The target is a methyltransferase, with this sequence: MGQQQIVQGDCLRVLKRMKAGTVDVVITSPPYNIGLGYLSYKDRRSEADYLDWMMDVASAVRRVMNPEGSFFLNIAGTSSEPWLPFELAVRLRDLFVLQNHISWVKSIAVGETSFGHFKPVNSGRYLNRNHEHLFHLTLKGDVPLKRLDAGVPFKDKSNIARRGHAQDRRCRGDTWFVPYETVRDRQQKFNHPGTFPVALPELCIRLHGQPAPVVLDPFMGTGTTLLAAARLQAHGIGIEVDPAYVAIARQRLKDQLED

The starting binder is a nanobody (VHH), numbered sequentially along its chain: QVQLVESGGGLVRTGGSLRLSCAASGSNGDMFRVKWYRQAPGLQREWIATIYLAGVVFYASSVEGRFTGSRENEETVYLYLNNLEPEDTAVYYCEVYDYDSAEYYWGQGTQVTVSS

This is the structural model for those sequences.
């Protein structure tokens, strides 16, 4: 049965003590500009310090990952640091292969119809930020996936029989529309930077497809990755330095189990 | 507080080899990322290599293929300098960022001198 473990502490120190090669899936959205700057966040040295820190985290993650493991890294840029996710991705080539680049779409307009929540941007010069990157990183670039487990139903059901498929599933592709579904979900996003909806880590775990995997979130925040792991009978490990987020995560897991 | 000690420098002829070491002590002694720099007389400090916790090493193009970094353990890293040329003559420094103090630390440096 899947066990959910919360470790209060700094992720680098906790990861250093973890046994090498024991984690099957890593899913995280790291905090942005957390406590590293001795200069303003707009200073190139401050951005360089953040990138160095993320490389330390990524190398520690690599050590604990199973050689056939998947690392799903969620990150976005800002108007003041639009290059950040790209600079990080280029540096990560030294540690991993980018096996899939997934676009996580939080909101979208299709024709005249809007889906998801469009967060306002008070600017005449910048667009609403309605997507983020989800980098699927692996050691060799060839991890087998269960694409149908993260798939979608066929739109035209006659394609199942006509094409000889065993089930009503097809590949979701690399553009994932996963909106925040409730006002509570949106409020958590605003109050806890780096929070994603539970459907996102669920899709990551299903896509990786290993039964009963060990799932790690080195920046778990309020524990959304652990909720996803629990729902999918995976073993979760969440690392968080802030005791207030740890308390919220423990309560959320308790509430889910009692249902 | 972290203390760093570089060692292994010396005088060597062109084409020779040296092994530099960077050893940390102090607070936790943790060396998550170690950067190697060098500074020749009258020049700015030049980044030459970064050694990460996983043992993965990044090199500047000026030394790639000739220098090899490795991690011995949590407190010690090495930089192997091969096929040395007079242009490699410099003081070599290692740098560590300590997350407990939020400060960068450098050692005193170790002199590498390459003669014709």
């Amino acid at each position: 049965m899947g066990q959910q473990q919360i470790v209060q502490g700094d992720c680098l120190r906790v990861l250093k003590r973890m046994k090498a090669g024991t984690v099957d899936v890593v899913i995280t959205s790291p905090p942005y500009n957390i406590g590293l700057g001795y200069l303003s966040y707009k200073d190139r040295r401050s951005e360089a310090d953040y990138l160095d820190w993320m490389m330390d985290v990524a190398s520690a993650v690599r050590r604990v990952m199973n050689p056939e493991g998947s690392f799903f890294l969620n990150i976005a840029g800002t108007s003041s640091e639009p290059w950040l996710p790209f600079e990080l991705a280029v540096r990560l080539r030294d540690l991993f292969v980018l096996q899939n680049h997934i676009s996580w779409v939080k909101s979208i307009a299709v024709g005249e119809t809007s889906f998801g929540h469009f967060k306002p941007v008070n600017s005449g010069r910048y667009l609403n930020r309605n997507h983020e990157h989800l980098f699927h990183l692996t050691l060799k670039g060839d991890v087998p996936l269960k694409r149908l487990d993260a798939g979608v139903p066929f739109k035209d059901k006659s394609n199942i029989a006509r094409r000889g498929h065993a089930q009503d599933r097809r590949c979701r592709g690399d553009t994932w529309f996963v909106p925040y579904e409730t006002v509570r979900d949106r409020q958590q996003k605003f109050n806890h930077p780096g929070t994603f909806p539970v459907a996102l880590p669920e899709l990551c775990i299903r896509l990786h497809g290993q039964p009963a995997p060990v799932v790690l979130d080195p920046f778990m925040g309020t524990g959304t990755t652990l909720l996803a792991a629990a729902r999918l009978q995976a073993h979760g490990i969440g690392i968080e330095v802030d005791p207030a987020y740890v308390a919220i995560a423990r309560q959320r897991l308790k509430d889910q189990l009692e249902d | 507080q972290v203390q760093l000690v570089e060692s292994g420098g010396g005088l060597v002829r062109t084409g020779g080899s040296l092994r530099l070491s960077c050893a940390a002590s102090g607070s936790n002694g943790d060396m998550f990322r170690v950067k190697w720099y060098r500074q020749a007389p009258g020049l700015q400090r030049e980044w030459i290599a970064t050694i990460y916790l996983a043992g993965v090493v990044f090199y500047a193009s000026s030394v790639e293929g000739r220098f090899t970094g490795s991690r011995e353990n949590e407190e010690t890293v090495y930089l192997y300098l091969n096929n040395l040329e007079p242009e490699d003559t410099a003081v070599y420094y290692c740098e560590v960022y300590d997350y407990d103090s939020a400060e960068y630390y450098w050692g005193q440096g170790t002199q590498v001198t390459v003669s014709s």

Every structure and every verdict on binding here comes from computed prediction rather than measurement.

## Variant 1: F58K

F58K, in the binder's CDR2, is predicted to strengthen binding. Phe58 rests against the target's Asp94, setting a nonpolar ring beside a carboxylate. Lys58 keeps that contact and adds a salt bridge, so charge pairing is the likely source of the gain. Elsewhere, binder Tyr52 picks up target Leu95 and binder Ala54 reaches target Arg62, while binder Tyr99 loses touch with target Leu36. This variant becomes the parent, the best design so far and the base for further edits.

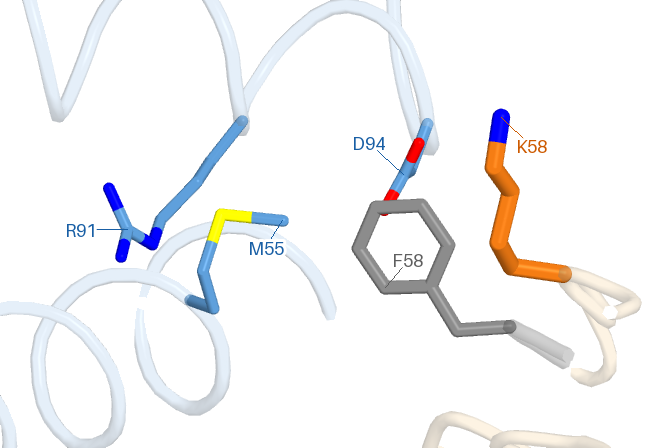
F58K beside the target's Met55, Arg91 and Asp94, with the old side chain in gray, the new one in orange and target residues in blue. The close-ups each come from a single predicted structure, whose polar contacts are dashed; the description keeps to bonds found in a majority of the models.

## Variant 2: N28D

The CDR1 edit N28D leaves predicted binding about the same. Asn28 has no lasting contact with the target in the parent, and neither does Asp28, although the backbone of neighboring Gly29 gains a hydrogen bond to target Lys16. The added charge finds no steady partner, which may be why it matters so little. The edit is not kept.

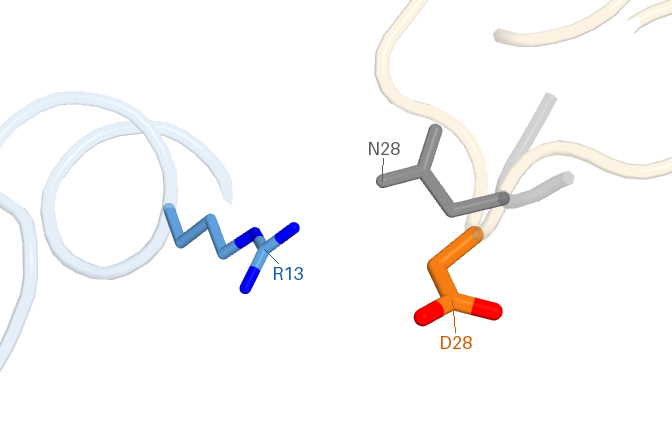
N28D with the target's Arg13.

## Variant 3: L53S

With L53S in CDR2, the computed outcome is essentially unchanged. Leu53 lies against target Ala60. Ser53 gives this up and hydrogen-bonds to target Ser59 through both its side chain and its backbone. The backbone of binder Ala54 also bonds to Ser59, while binder Phe32 loses contact with target Lys16. The new polar contacts seem to offset the lost packing and no more. The parent keeps Leu53.

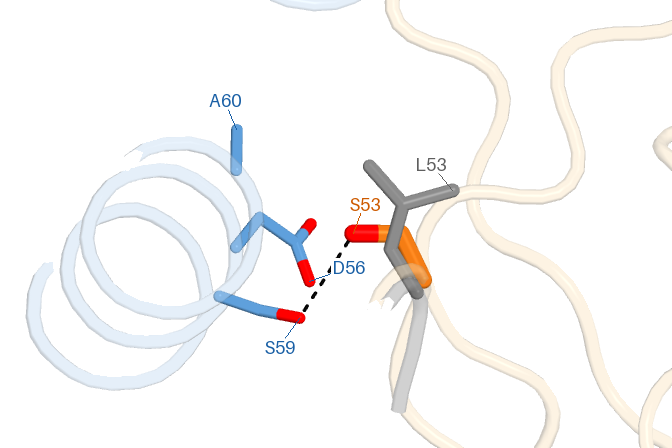
L53S with the target's Asp56, Ser59 and Ala60.

## Variant 4: L53R

L53R gives a far poorer predicted binder. In place of leucine's contact with target Ala60, Arg53 brings a positive charge close to target Lys16, and the nanobody shifts its pose. Binder Val56 gains target Asp94, but binder Phe32, Tyr52 and Ala54 come away from target Lys16, Leu95 and Arg62, respectively. Repulsion and the long side chain plausibly unsettle both CDR1 and CDR2. The edit is dropped.

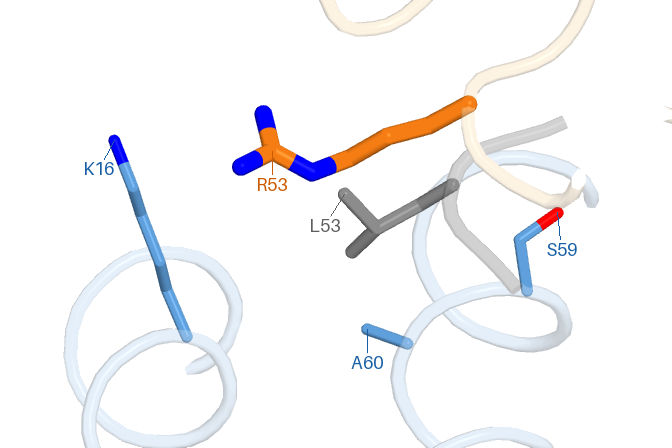
L53R with the target's Lys16, Ser59 and Ala60.

## Variant 5: L53N

L53N is computed to be unfavorable. Asn53 loses the packing against target Ala60 and makes a backbone hydrogen bond to target Ser59, without the side-chain bond that serine offers. Binder Ala54 trades target Arg62 for Ser59, and binder Phe32 again leaves target Lys16. Taken together, the edits at this position suggest that giving up leucine is tolerable when the new side chain makes a useful contact of its own. Leu53 stays.

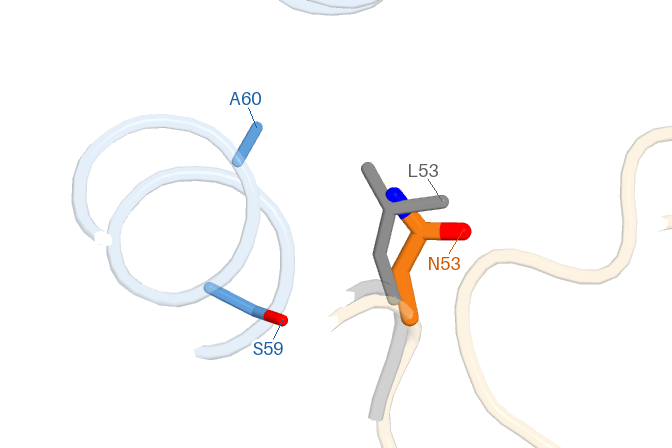
L53N with the target's Ser59 and Ala60.

## Variant 6: D30G

The CDR1 edit D30G yields a better predicted binder. Asp30 forms salt bridges with target Arg13 and Lys16, whereas Gly30 only grazes Lys16. In exchange, backbone hydrogen bonds appear along the loop, from binder Gly29 and Met31 to target Lys16 and from binder Arg33 to target Asp56. Glycine can adopt backbone angles that other residues cannot, and may let the loop settle against the target. Exposed salt bridges compete with water and can be worth less than such a fit. This variant is the new parent.

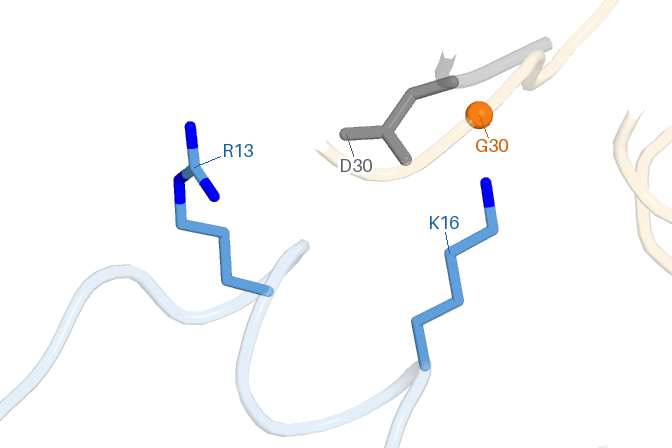
D30G with the target's Arg13 and Lys16.

## Variant 7: G30E, R33G, Y97W, Y99R

G30E and R33G in CDR1, with Y97W and Y99R in CDR3, are predicted to weaken binding greatly. The variant cannot be placed on the target with confidence, so only the old contacts can be read. Arg33 forms salt bridges with target Asp52 and Asp56, which glycine cannot do. Tyr99 sits against target Leu12, Trp53 and Asp56 and hydrogen-bonds to Asp56, a partly nonpolar site that arguably suits a ring better than arginine. Gly30 and Tyr97 only brush target Lys16 and Tyr41, respectively. Losing two well-connected residues is a likely cause, but no single edit can be blamed. None is kept.

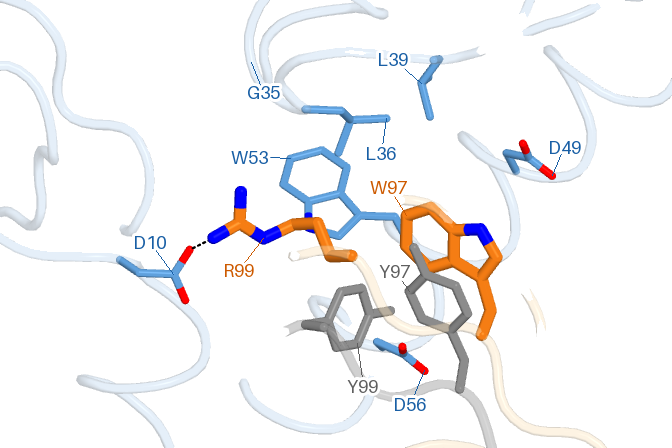
Y99R and Y97W amid target residues including Leu36, Asp49, Trp53 and Asp56.

## Variant 8: K58R

K58R, in CDR2, makes a poorer predicted binder. Arg58 retains the salt bridge to target Asp94, but lacks the packing that Lys58 has there and comes close to target Arg91. The broader guanidinium group may fit less well beside that like charge, so the two basic residues do not appear interchangeable here. The parent keeps Lys58.

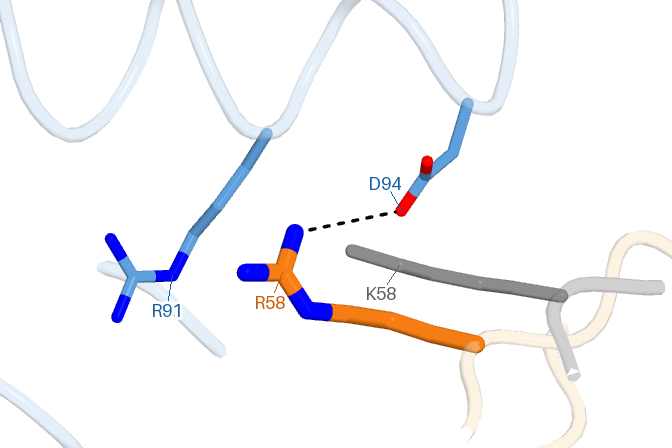
K58R with the target's Arg91 and Asp94.

## Variant 9: G29W, R33H, Y52V, L53I

Combining G29W and R33H in CDR1 with Y52V and L53I in CDR2 is computed to be strongly unfavorable. Trp29 keeps the backbone bond to target Lys16 and adds packing against target Asp10, Leu12 and Arg13. His33 still touches target Asp52 and Asp56 and hydrogen-bonds to Asp56, but the salt bridges of Arg33 are gone.

Tyr52 spans target Met55, Ser59, Asp94 and Leu95 and hydrogen-bonds to Asp94, while the smaller Val52 hardly reaches Ser59 and Leu95. Ile53 contacts target Ser59 instead of Ala60, and binder Met31 and Phe32 lose their hold on Lys16. The losses at positions 33 and 52 probably outweigh the new packing, though the edits are not separated. The parent stands.

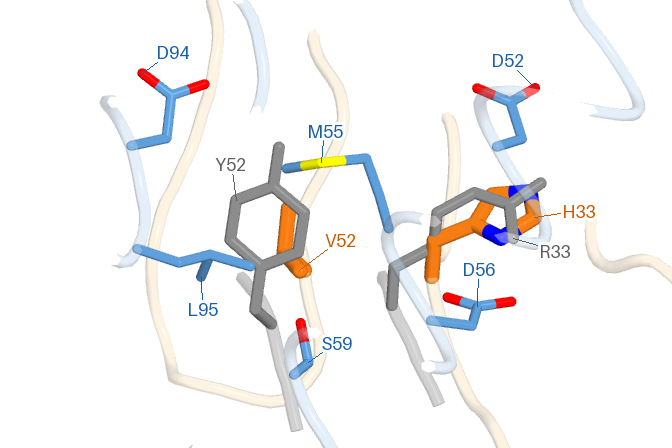
R33H and Y52V with the target's Asp52, Met55, Asp56, Ser59, Asp94 and Leu95.

## Variant 10: G29N, Y52L, L53I, Y104D

The variant carrying G29N, Y52L, L53I and Y104D, spread over all three CDRs, is a much poorer predicted binder. No reliable pose emerges, so its contacts are unknown. Leucine at position 52 lacks the ring and hydroxyl with which tyrosine engages the target from Met55 to Asp94. Tyr104 hydrogen-bonds to target Asp49, and an aspartate there could repel that partner. The other edits alter the loop that bonds to target Lys16 and the side chain that meets target Ala60. Any of these may contribute, and all are discarded.

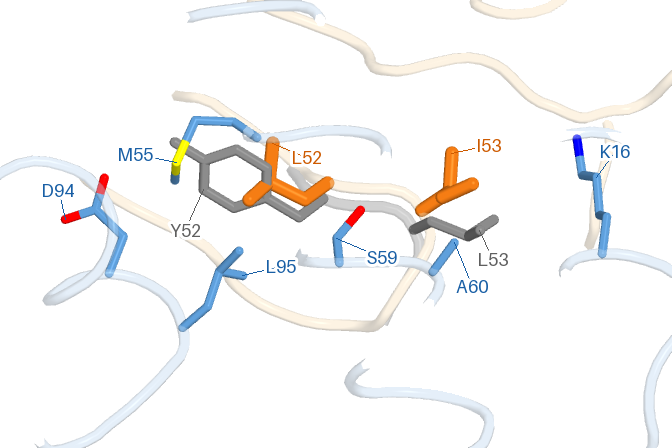
Y52L and L53I, with the variant laid onto the parent's pose, near the target's Met55, Ser59, Ala60, Asp94 and Leu95.

## Variant 11: M31L, F32Y, A54D, V56T

M31L and F32Y in CDR1, together with A54D and V56T in CDR2, are computed to be favorable. Leu31 keeps the backbone bond that Met31 makes to target Lys16. Tyr32 preserves phenylalanine's packing against target Leu12, Lys16 and Asp56, and its hydroxyl adds hydrogen bonds to the backbone of Leu12 and Arg13. The backbone of binder Asn28 also gains a bond to Arg13.

Ala54 simply touches target Ser59 and Arg62, whereas Asp54 forms a salt bridge with Arg62 and lies against Ser59 and Arg63. Thr56, close to valine in shape, stays on target Leu95 and turns a packing contact with Arg62 into a hydrogen bond. Adding polar partners while retaining most of the packing is a plausible explanation, but the credit belongs to the set. All four edits pass into the new parent.

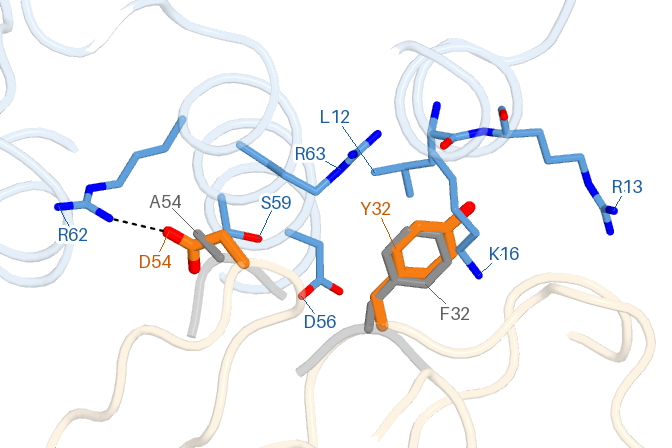
F32Y and A54D with the target's Leu12, Arg13, Lys16, Asp56, Ser59, Arg62 and Arg63.

## Variant 12: Y32F, D54S, T56V, K58R

Y32F, D54S, T56V and K58R together are predicted to weaken binding sharply. Phe32 packs as tyrosine does but cannot bond to the backbone of target Leu12 and Arg13. Ser54 loses the salt bridge to target Arg62 and is left with glancing contacts, and Val56 touches Arg62 without a hydrogen bond. Arg58 keeps both packing and salt bridge at target Asp94, so the contacts show no clear fault there, although this edit is computed to be unfavorable alone in variant 8. The result supports the joint value of the polar groups at positions 32, 54 and 56 without ranking them. The parent is retained.

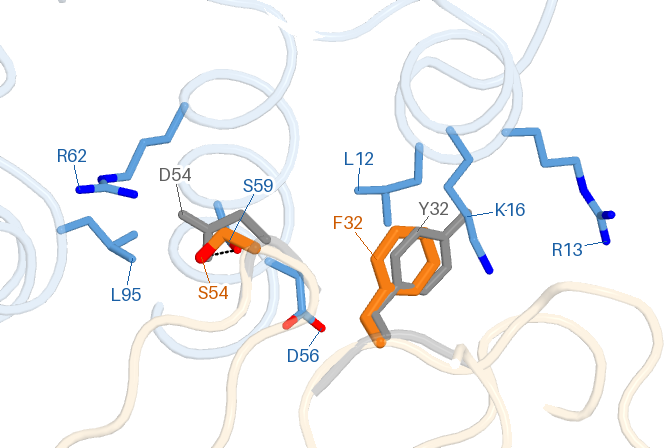
Y32F and D54S with the target's Leu12, Arg13, Lys16, Ser59 and Arg62.

## Variant 13: Y97L

The single CDR3 edit Y97L produces a far poorer predicted binder. Neither Tyr97 nor Leu97 holds a steady contact with the target, so direct contacts do not explain it. In CDR1, Asn28 loses its bond to target Arg13, and Tyr32 loses its bonds to the backbone of target Leu12 and Arg13. Binder Arg33 and Tyr104 gain hydrogen bonds to target Asp52, and binder Tyr52 gains packing on target Asp94, apparently without compensating. Tyr97 may support the shape of the binding loops from within the nanobody. It stays in place.

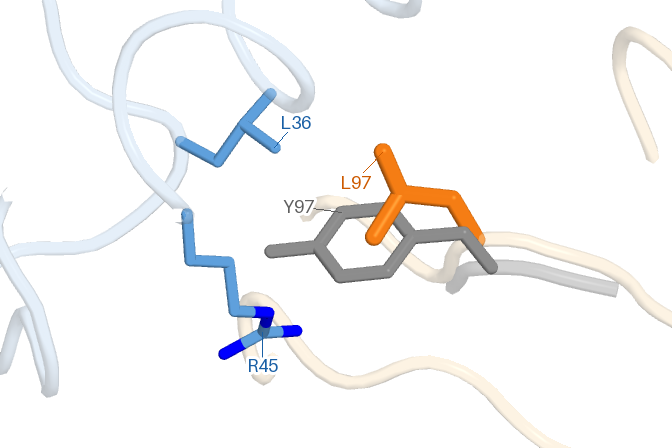
Y97L with the target's Leu36 and Arg45.

## Variant 14: Y32R, Y52W, Y97F, A102Q

Y32R, Y52W, Y97F and A102Q, across the three CDRs, are computed to be highly unfavorable. Of tyrosine's contacts, Arg32 keeps only the packing on target Leu12, and it adds positive charge to a loop facing target Arg13 and Lys16. Binder Asn28, Leu31 and Arg33 also lose their backbone bonds to the target. Trp52 still covers target Met55, Ser59 and Leu95 but lacks the hydrogen bond to Asp94.

Phe97 just grazes target Arg45, and position 102 exchanges alanine's contact with target Lys42 for a backbone bond to Arg45. Binder Asp54 gains bonds to Ser59. The broad loss of CDR1 contacts may dominate, but the edits are not tested singly. None is carried forward.

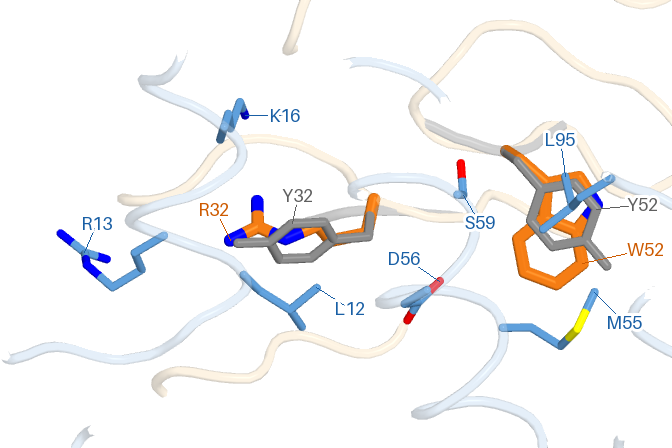
Y52W and Y32R with the target's Leu12, Arg13, Lys16, Met55, Ser59 and Leu95.

## The final design

The best design is variant 11, which carries D30G, M31L, F32Y, A54D, V56T and F58K. It is a far better predicted binder than the starting nanobody, and its interface is modelled with confidence.

Its sequence is: QVQLVESGGGLVRTGGSLRLSCAASGSNGGLYRVKWYRQAPGLQREWIATIYLDGTVKYASSVEGRFTGSRENEETVYLYLNNLEPEDTAVYYCEVYDYDSAEYYWGQGTQVTVSS

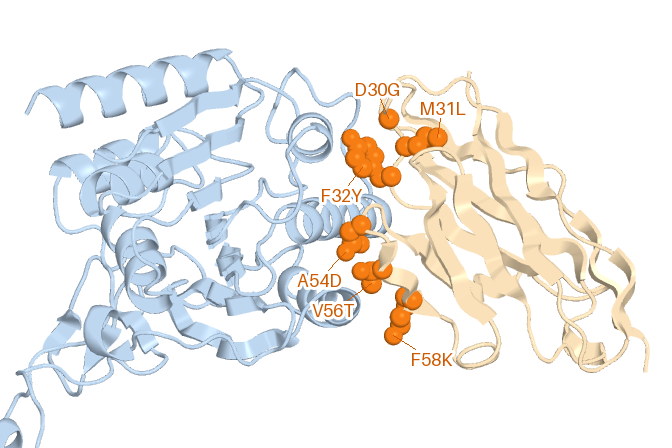
The whole final complex, with the target in pale blue, the binder in pale orange and the side chains that differ from the start as orange spheres.

## What this target wants

The predictions favor a binder that matches the alternating charges of a mostly helical surface. At target Leu12, Arg13 and Lys16, they favor a close-fitting CDR1 backbone, with glycine at binder position 30 and a tyrosine at 32 that both packs and hydrogen-bonds. Binder Asp100 and framework Glu74 supply salt bridges to Arg13 and Lys16, respectively.

The target's acidic Asp52 and Asp56 are met by binder Arg33, with Lys35 also pairing with Asp52. Binder Tyr99 covers target Leu12 and Trp53 while bonding to Asp56, and binder Tyr104 bonds to target Asp49. In CDR2, the favored arrangement is tyrosine at 52 over target Met55 and Leu95, leucine or serine at 53, aspartate at 54 and threonine at 56 for target Arg62, and lysine at 58 for target Asp94. Support for the residues at 32, 33, 52, 54, 56, 99 and 104 comes from contacts and grouped edits, so their individual worth is less certain.

The predictions disfavor arginine at binder positions 53 and 58, where it can approach a like charge, as well as asparagine at 53 and leucine at 97. Every variant that replaces Arg33 or Tyr52 is also a much poorer predicted binder. Finally, the computed outcomes caution against judging a residue by its own contacts: giving up the salt bridges of Asp30 helps, while replacing Tyr97, which has no steady contact, costs heavily.